Side-chain substitutions in a minibinder against a fimbrial protein

A surface rich in serine, glutamine and arginine is well solvated, so a binder must make up for the water it displaces while finding little nonpolar area to bury. The site on this fimbrial protein posed that problem across several loops and adjoining strands. All structures and effects on binding described here were computed, and nothing was measured in the laboratory.

Target sequence: MNTLYKALCAACGSALLYAGTAQADHGEISISGQVLAPTCIVNGGNGNLPVSLPDVNATLLSRPGQVAGQTSFQLRLTNCAPTVSRVSTYFEPGPTISPEGRLIVDAGGSRNVQIELLNSSFAPMDLSAAKRSQRSQTVQIVGGNATLDYHARYYATGAATPGLVSTRVQYSLDYL

Starting sequence of the 69-residue helical binder: DKERFEINIKEQLKKIEMYAKGKISLEELKDYFESRGLYELFEDKFKEGDAKKIKEKLLELAEEYRKNQ

The two are predicted to dock like this:
Amino acid sequence: MNTLYKALCAACGSALLYAGTAQADHGEISISGQVLAPTCIVNGGNGNLPVSLPDVNATLLSRPGQVAGQTSFQLRLTNCAPTVSRVSTYFEPGPTISPEGRLIVDAGGSRNVQIELLNSSFAPMDLSAAKRSQRSQTVQIVGGNATLDYHARYYATGAATPGLVSTRVQYSLDYL
Amino acid sequence: DKERFEINIKEQLKKIEMYAKGKISLEELKDYFESRGLYELFEDKFKEGDAKKIKEKLLELAEEYRKNQ
């Protein structure tokens, strides 16, 4: 344990210094890369975006056309393919889309209320319209990134009743 | 939100003024409005290309938004 151990420890210390020079005649070649989708990544890869509106008193929603609880939300886009330069959100057709272009809320909760979506210019969007006719804004993709800002609010279709408000919409990205 | 809305209105009015002064084309103004999600609300005004009518429509929509706040 004496001299041989000391030699082994010295060799380990010297080998660490010379191991920084590890000059074996074999090694590993690491190959990595990425096959890119033609689309952006939404919100870090979780495309499901929850939006919570504040609780509001029904008295703020007592007549048709009254609005309340305006809340901002955004789609944060990253890793966009270099072949795309502009993007907007297309809000897909579905059973929650009212003829007026708002979101119908789930039955069994608050009545006489819908959810209205606004674009980044604070103008109401028409979710019942065809692609590129919904008033959804188009933004520039810069360095593979973009941000799409929207707002949601309660919209009274009559005297709103107290209750839970829940709705949803499917979306996709529309690239230019 | 109120402050950001008013900044947006000022920017939109500036773009319309630039068109009226010949600093940008009607097509450039259309592209700006489309990028902001506004063009369809102004489509009939853009057919005429009259900067005054485009401005009047903008001010009408802005007042409508303010009333709902």

Each candidate was built from and compared with the template, the best design up to that point. The first carried S35E and R36K at the end of binder helix 2. S35 had formed a backbone-to-backbone hydrogen bond with target T138, and R36 had bonded to target S121 through both backbone and side chain. The candidate was predicted to be a much stronger binder than the starting design and became the template. E35 kept the backbone bond and also rested against T138, while K36 kept only its backbone bond. The longer reach of glutamate may have helped, although the two substitutions were not separated.

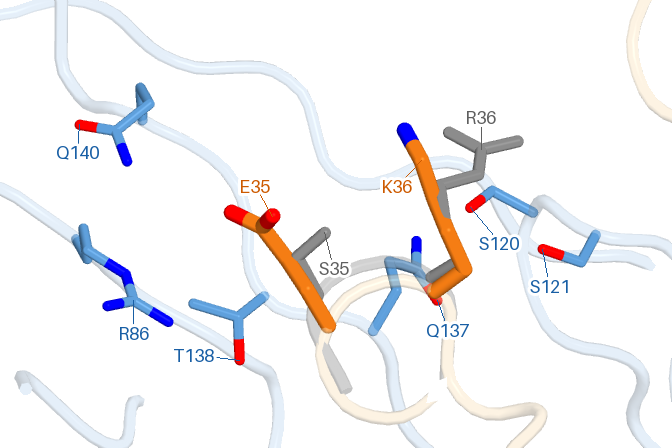
S35E and R36K near target R86, S121 and T138, with old side chains in gray, new ones in orange and target residues in blue. These views use one predicted model apiece and draw its polar contacts as dashes; the text goes by what most predictions agree on, which may be fewer bonds.

The next candidate combined E35I, G37N and E40Y. In the template, E35 contacted target T138, the backbone of loop residue G37 bonded to target N119, and E40 in helix 3 lay against target S133 and R135, forming a salt bridge with the latter. The variant was expected to lose much of its affinity. It could not be placed reliably on the target. Removal of the acids and crowding of the loop were both possible causes.

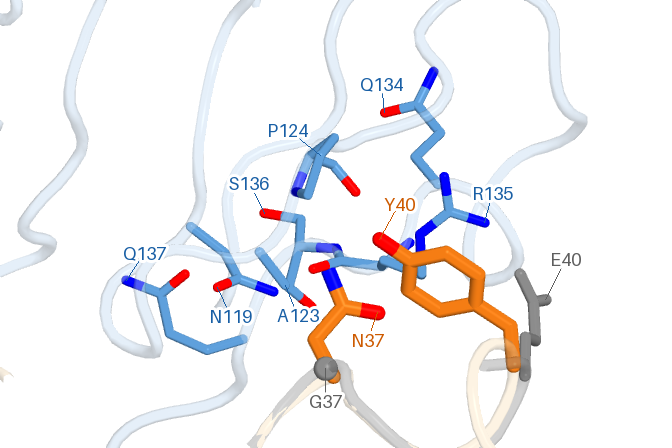
E40Y and G37N overlaid on the template's pose, near target N119 and R135.

Y65Q replaced a tyrosine in helix 4 that hydrogen-bonded to target Q70 and lay against both Q70 and F122. With this substitution, binding was likely to be far poorer. No dependable bound arrangement emerged. Glutamine can still form hydrogen bonds, so the result suggested that the reach and flat surface of the ring mattered.

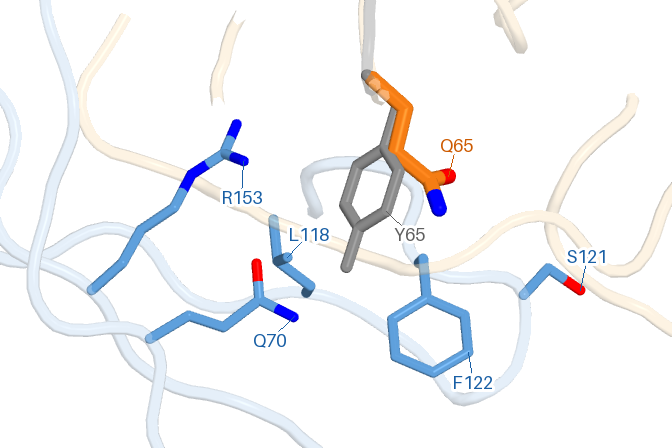
Y65Q overlaid on the template's pose, near target Q70 and F122.

E35Y put an aromatic ring in place of the glutamate beside target T138. Against the template, it lost by a wide margin in predicted binding. Its position on the target was unresolved, but a bulky neutral ring probably suited this polar patch less well than a flexible acid.

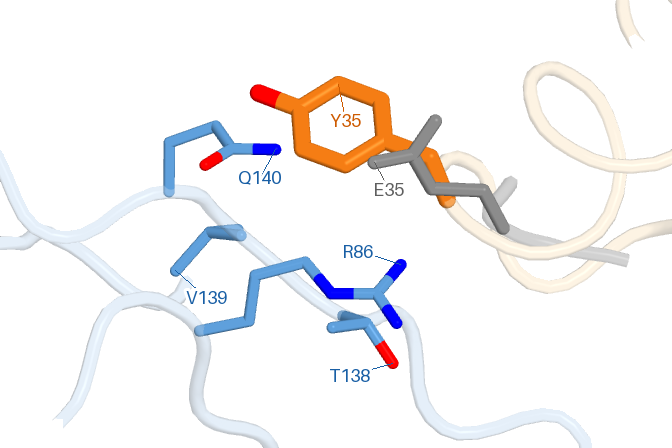
E35Y with target R86, T138 and Q140.

E34Q, G37W and L38T together altered the junction of helices 2 and 3. E34 had only grazed target R132, G37 had bonded to target N119, and L38 had rested on target S121. Computed affinity decreased sharply relative to the template. No well-defined complex was obtained. Tryptophan may have strained or crowded the loop, though the other substitutions could also have contributed.

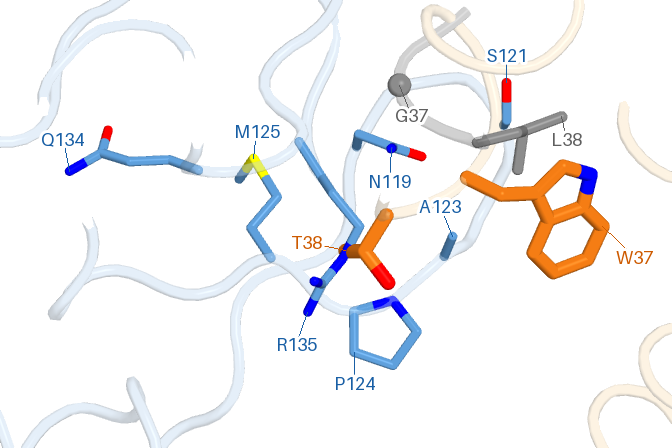
G37W and L38T superimposed on the template's pose, near target N119, S121 and R135.

Another candidate carried R4K, E40N and Y65S. R4 in helix 1 and Y65 had both touched target F122, Y65 had also bonded to target Q70, and E40 had paired with target R135. The candidate was modelled as a far weaker binder than the template. Its contacts could not be assigned. The result was consistent with a need for the ring at position 65, although the acid at position 40 was lost at the same time.

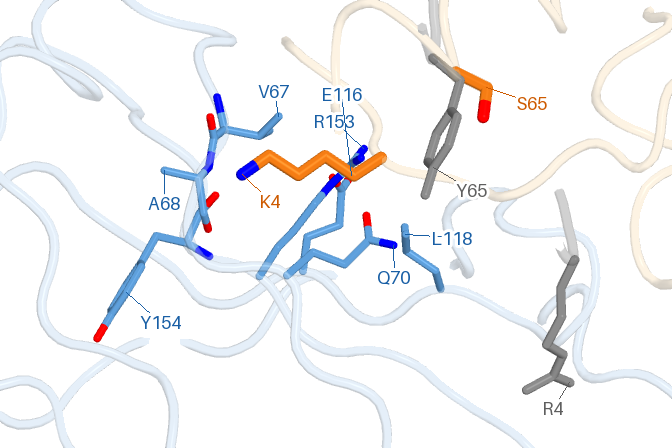
R4K and Y65S superimposed on the template's pose, near target Q70, L118 and R153.

E34A shortened the helix 2 glutamate that brushed target R132. This variant was predicted to gain affinity, and the substitution was carried forward. A34 made no persistent contact with the target, so the contacts did not explain the gain. Alanine favors helices and may have steadied the segment leading into the loop.

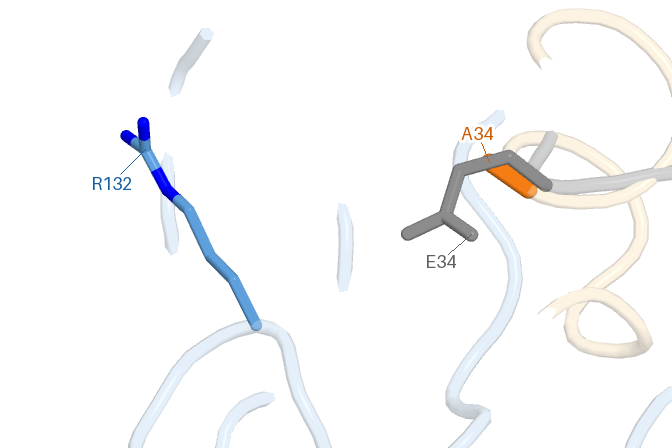
E34A with target R132.

R4Q, E40D and L61F were then introduced together. R4 had lain against target F122 and E40 against target R135, whereas L61 in helix 4 had no lasting target contact. With these substitutions, binding was likely to be better, and the candidate became the template. Q4 and D40 kept the same partners, and F61 now reached target A123. The added nonpolar contact was a plausible source of the gain, but this comparison could not assign it to one substitution.

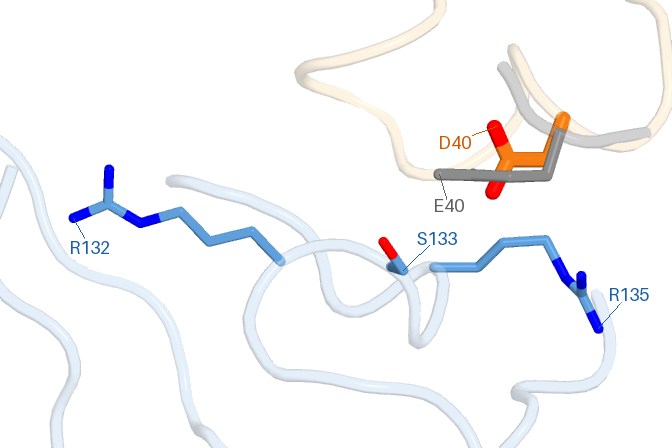
E40D with target R132, S133 and R135.

D40K reversed the charge of the binder residue resting on target R135. Against the template, it was expected to lose on binding. K40 still touched R135, which pointed to electrostatics as the likely cause, since a positive side chain now sat beside a positive arginine.

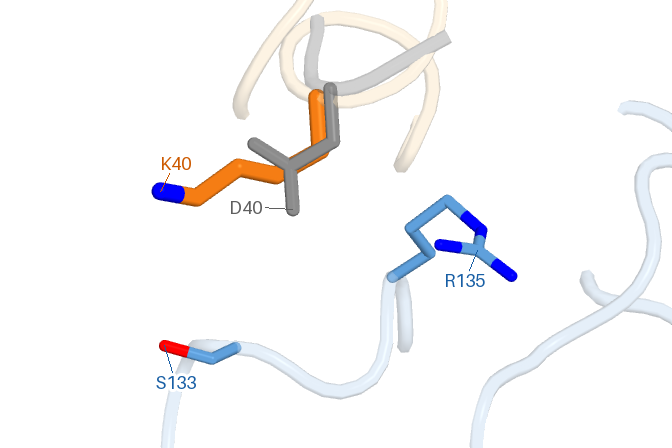
D40K with target S133 and R135.

D40G and F61Q replaced the side chains that met target R135 and A123, respectively. Predicted affinity fell steeply from that of the template. Neither new residue stayed in contact with the target. Glycine offered no side chain and may have loosened helix 3, while polar glutamine was probably a poor partner for the methyl group of A123. The share due to each was unknown.

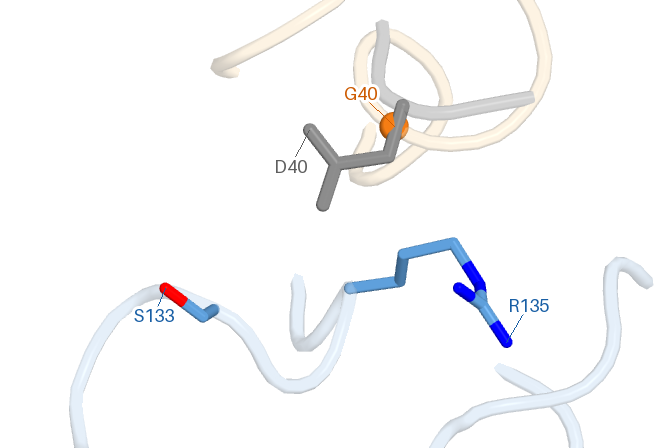
D40G with target S133 and R135.

G37Y added a large side chain to the loop residue whose backbone bonded to target N119. The candidate was predicted to be a much weaker binder than the template. Y37 nevertheless kept that bond, lay along target R135, S136, Q137 and T138, and hydrogen-bonded to the backbone and side chain of T138. Binder Y65 and Q69 also gained contacts with target Q70. Elsewhere, however, binder D1 lost its hydrogen bond to Q70, N8 lost its bond to the backbone of target S120, and E35 lost a salt bridge that it made to target R86 in the template. Accommodating the ring appeared to shift the binder, trading well-placed polar interactions for less useful ones.

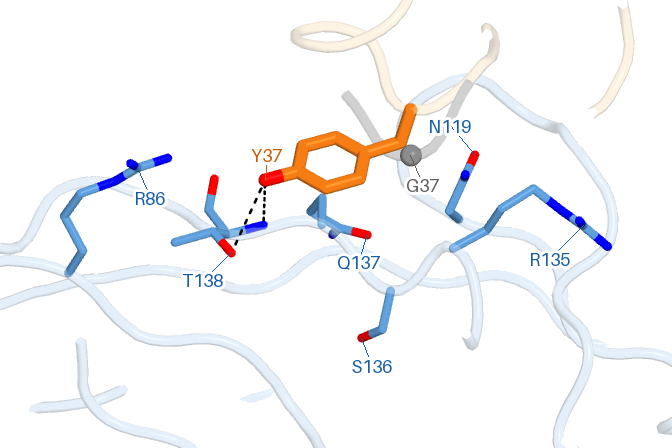
G37Y with target N119, R135, S136, Q137 and T138.

L38R and Y65F put a charge in place of the leucine on target S121 and removed the hydroxyl from the tyrosine that met target Q70 and F122. The variant was expected to suffer a large loss of affinity. No reliable binding geometry was found. Phenylalanine could not supply the hydrogen bond to Q70, and arginine may have fitted poorly where leucine had been, so either could have been responsible.

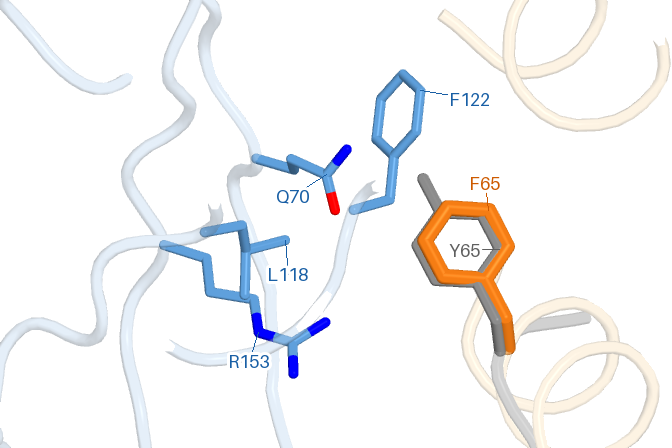
Y65F overlaid on the template's pose, near target Q70 and F122.

Q4N, Q12Y and Y65Q changed helices 1 and 4 together. Q4 had touched target F122, Q12 had scarcely reached target S121, and Y65 had engaged target Q70 and F122. With these substitutions, binding was likely to be much poorer. Y12 lay against S121 and hydrogen-bonded to it, but N4 lost steady contact, Q65 only skimmed target F122 and R153, and neither Q65 nor binder D1 bonded to Q70. The new interaction at S121 apparently could not offset the losses around F122 and Q70, in keeping with the result for Y65Q alone.

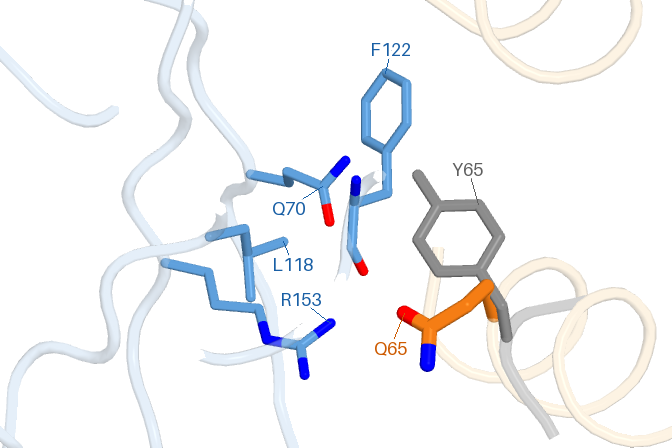
Y65Q with target Q70, F122 and R153.

F61I exchanged the ring on target A123 for a smaller, branched hydrocarbon. It lost to the template in computed binding. I61 made no sustained target contact, as had been true of leucine and glutamine there. This single substitution supported a contribution from F61 and suggested that hydrophobicity was insufficient without the reach to meet A123.

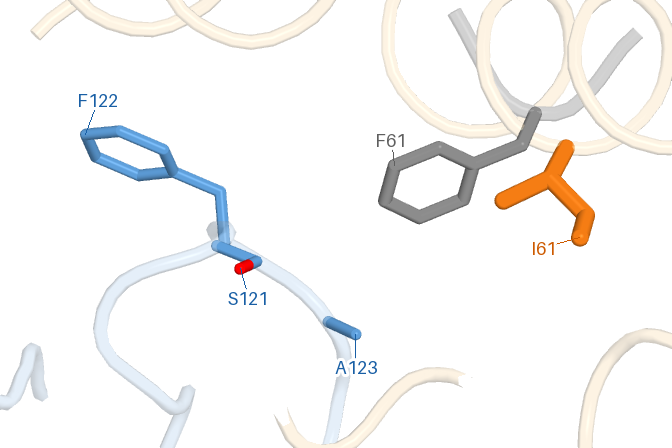
F61I with target S121, F122 and A123.

L38F and Y65F placed phenylalanine at both the position touching target S121 and the position engaging target Q70 and F122. Modelled affinity decreased greatly relative to the template. The candidate had no clearly defined placement on the target. Both candidates containing Y65F had fared badly, which was consistent with a role for the hydroxyl, but both had also lost L38, so the two effects remained entangled.

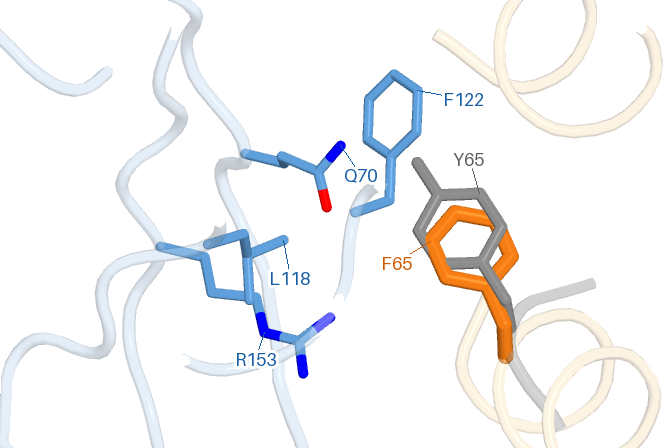
Y65F with target Q70, L118, F122 and R153.

The best design overall carried R4Q, E34A, S35E, R36K, E40D and L61F. It was predicted to bind far more strongly than the starting design, and its interface was modelled with confidence.

Final sequence: DKEQFEINIKEQLKKIEMYAKGKISLEELKDYFAEKGLYDLFEDKFKEGDAKKIKEKLLEFAEEYRKNQ

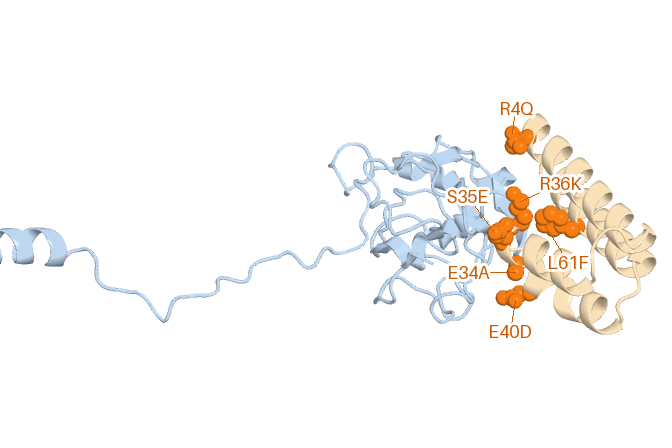
The whole final complex, with the target in pale blue, the binder in pale orange and the side chains that differ from the start as orange spheres.

Taken together, the predictions favored a binder that gathered D1, Q4, F5 and Y65 around target F122, with Y65 hydrogen-bonded to target Q70 and D1 to Q70 and S72. Tyrosine, offering both a ring and a hydroxyl, was preferred at position 65, and every candidate that replaced it was predicted to bind far less well. On the same helix, position 61 favored phenylalanine, which reached target A123. Binder N8, L41 and N68 contacted target S120, R135 and V67, respectively, but like D1 and F5 they were never varied.

Along the target's loops, the predictions favored backbone hydrogen bonds from binder positions 35, 36 and 37 to T138, S121 and N119, with glycine at 37, leucine at 38 and alanine just outside the interface at 34. They also favored acids facing the target's arginines, with E35 near R86 and D40 near R135. They disfavored tyrosine at 35, bulk at 37, a positive charge at 40, smaller side chains at 61 and 65, and new contacts made at the expense of the existing polar interactions.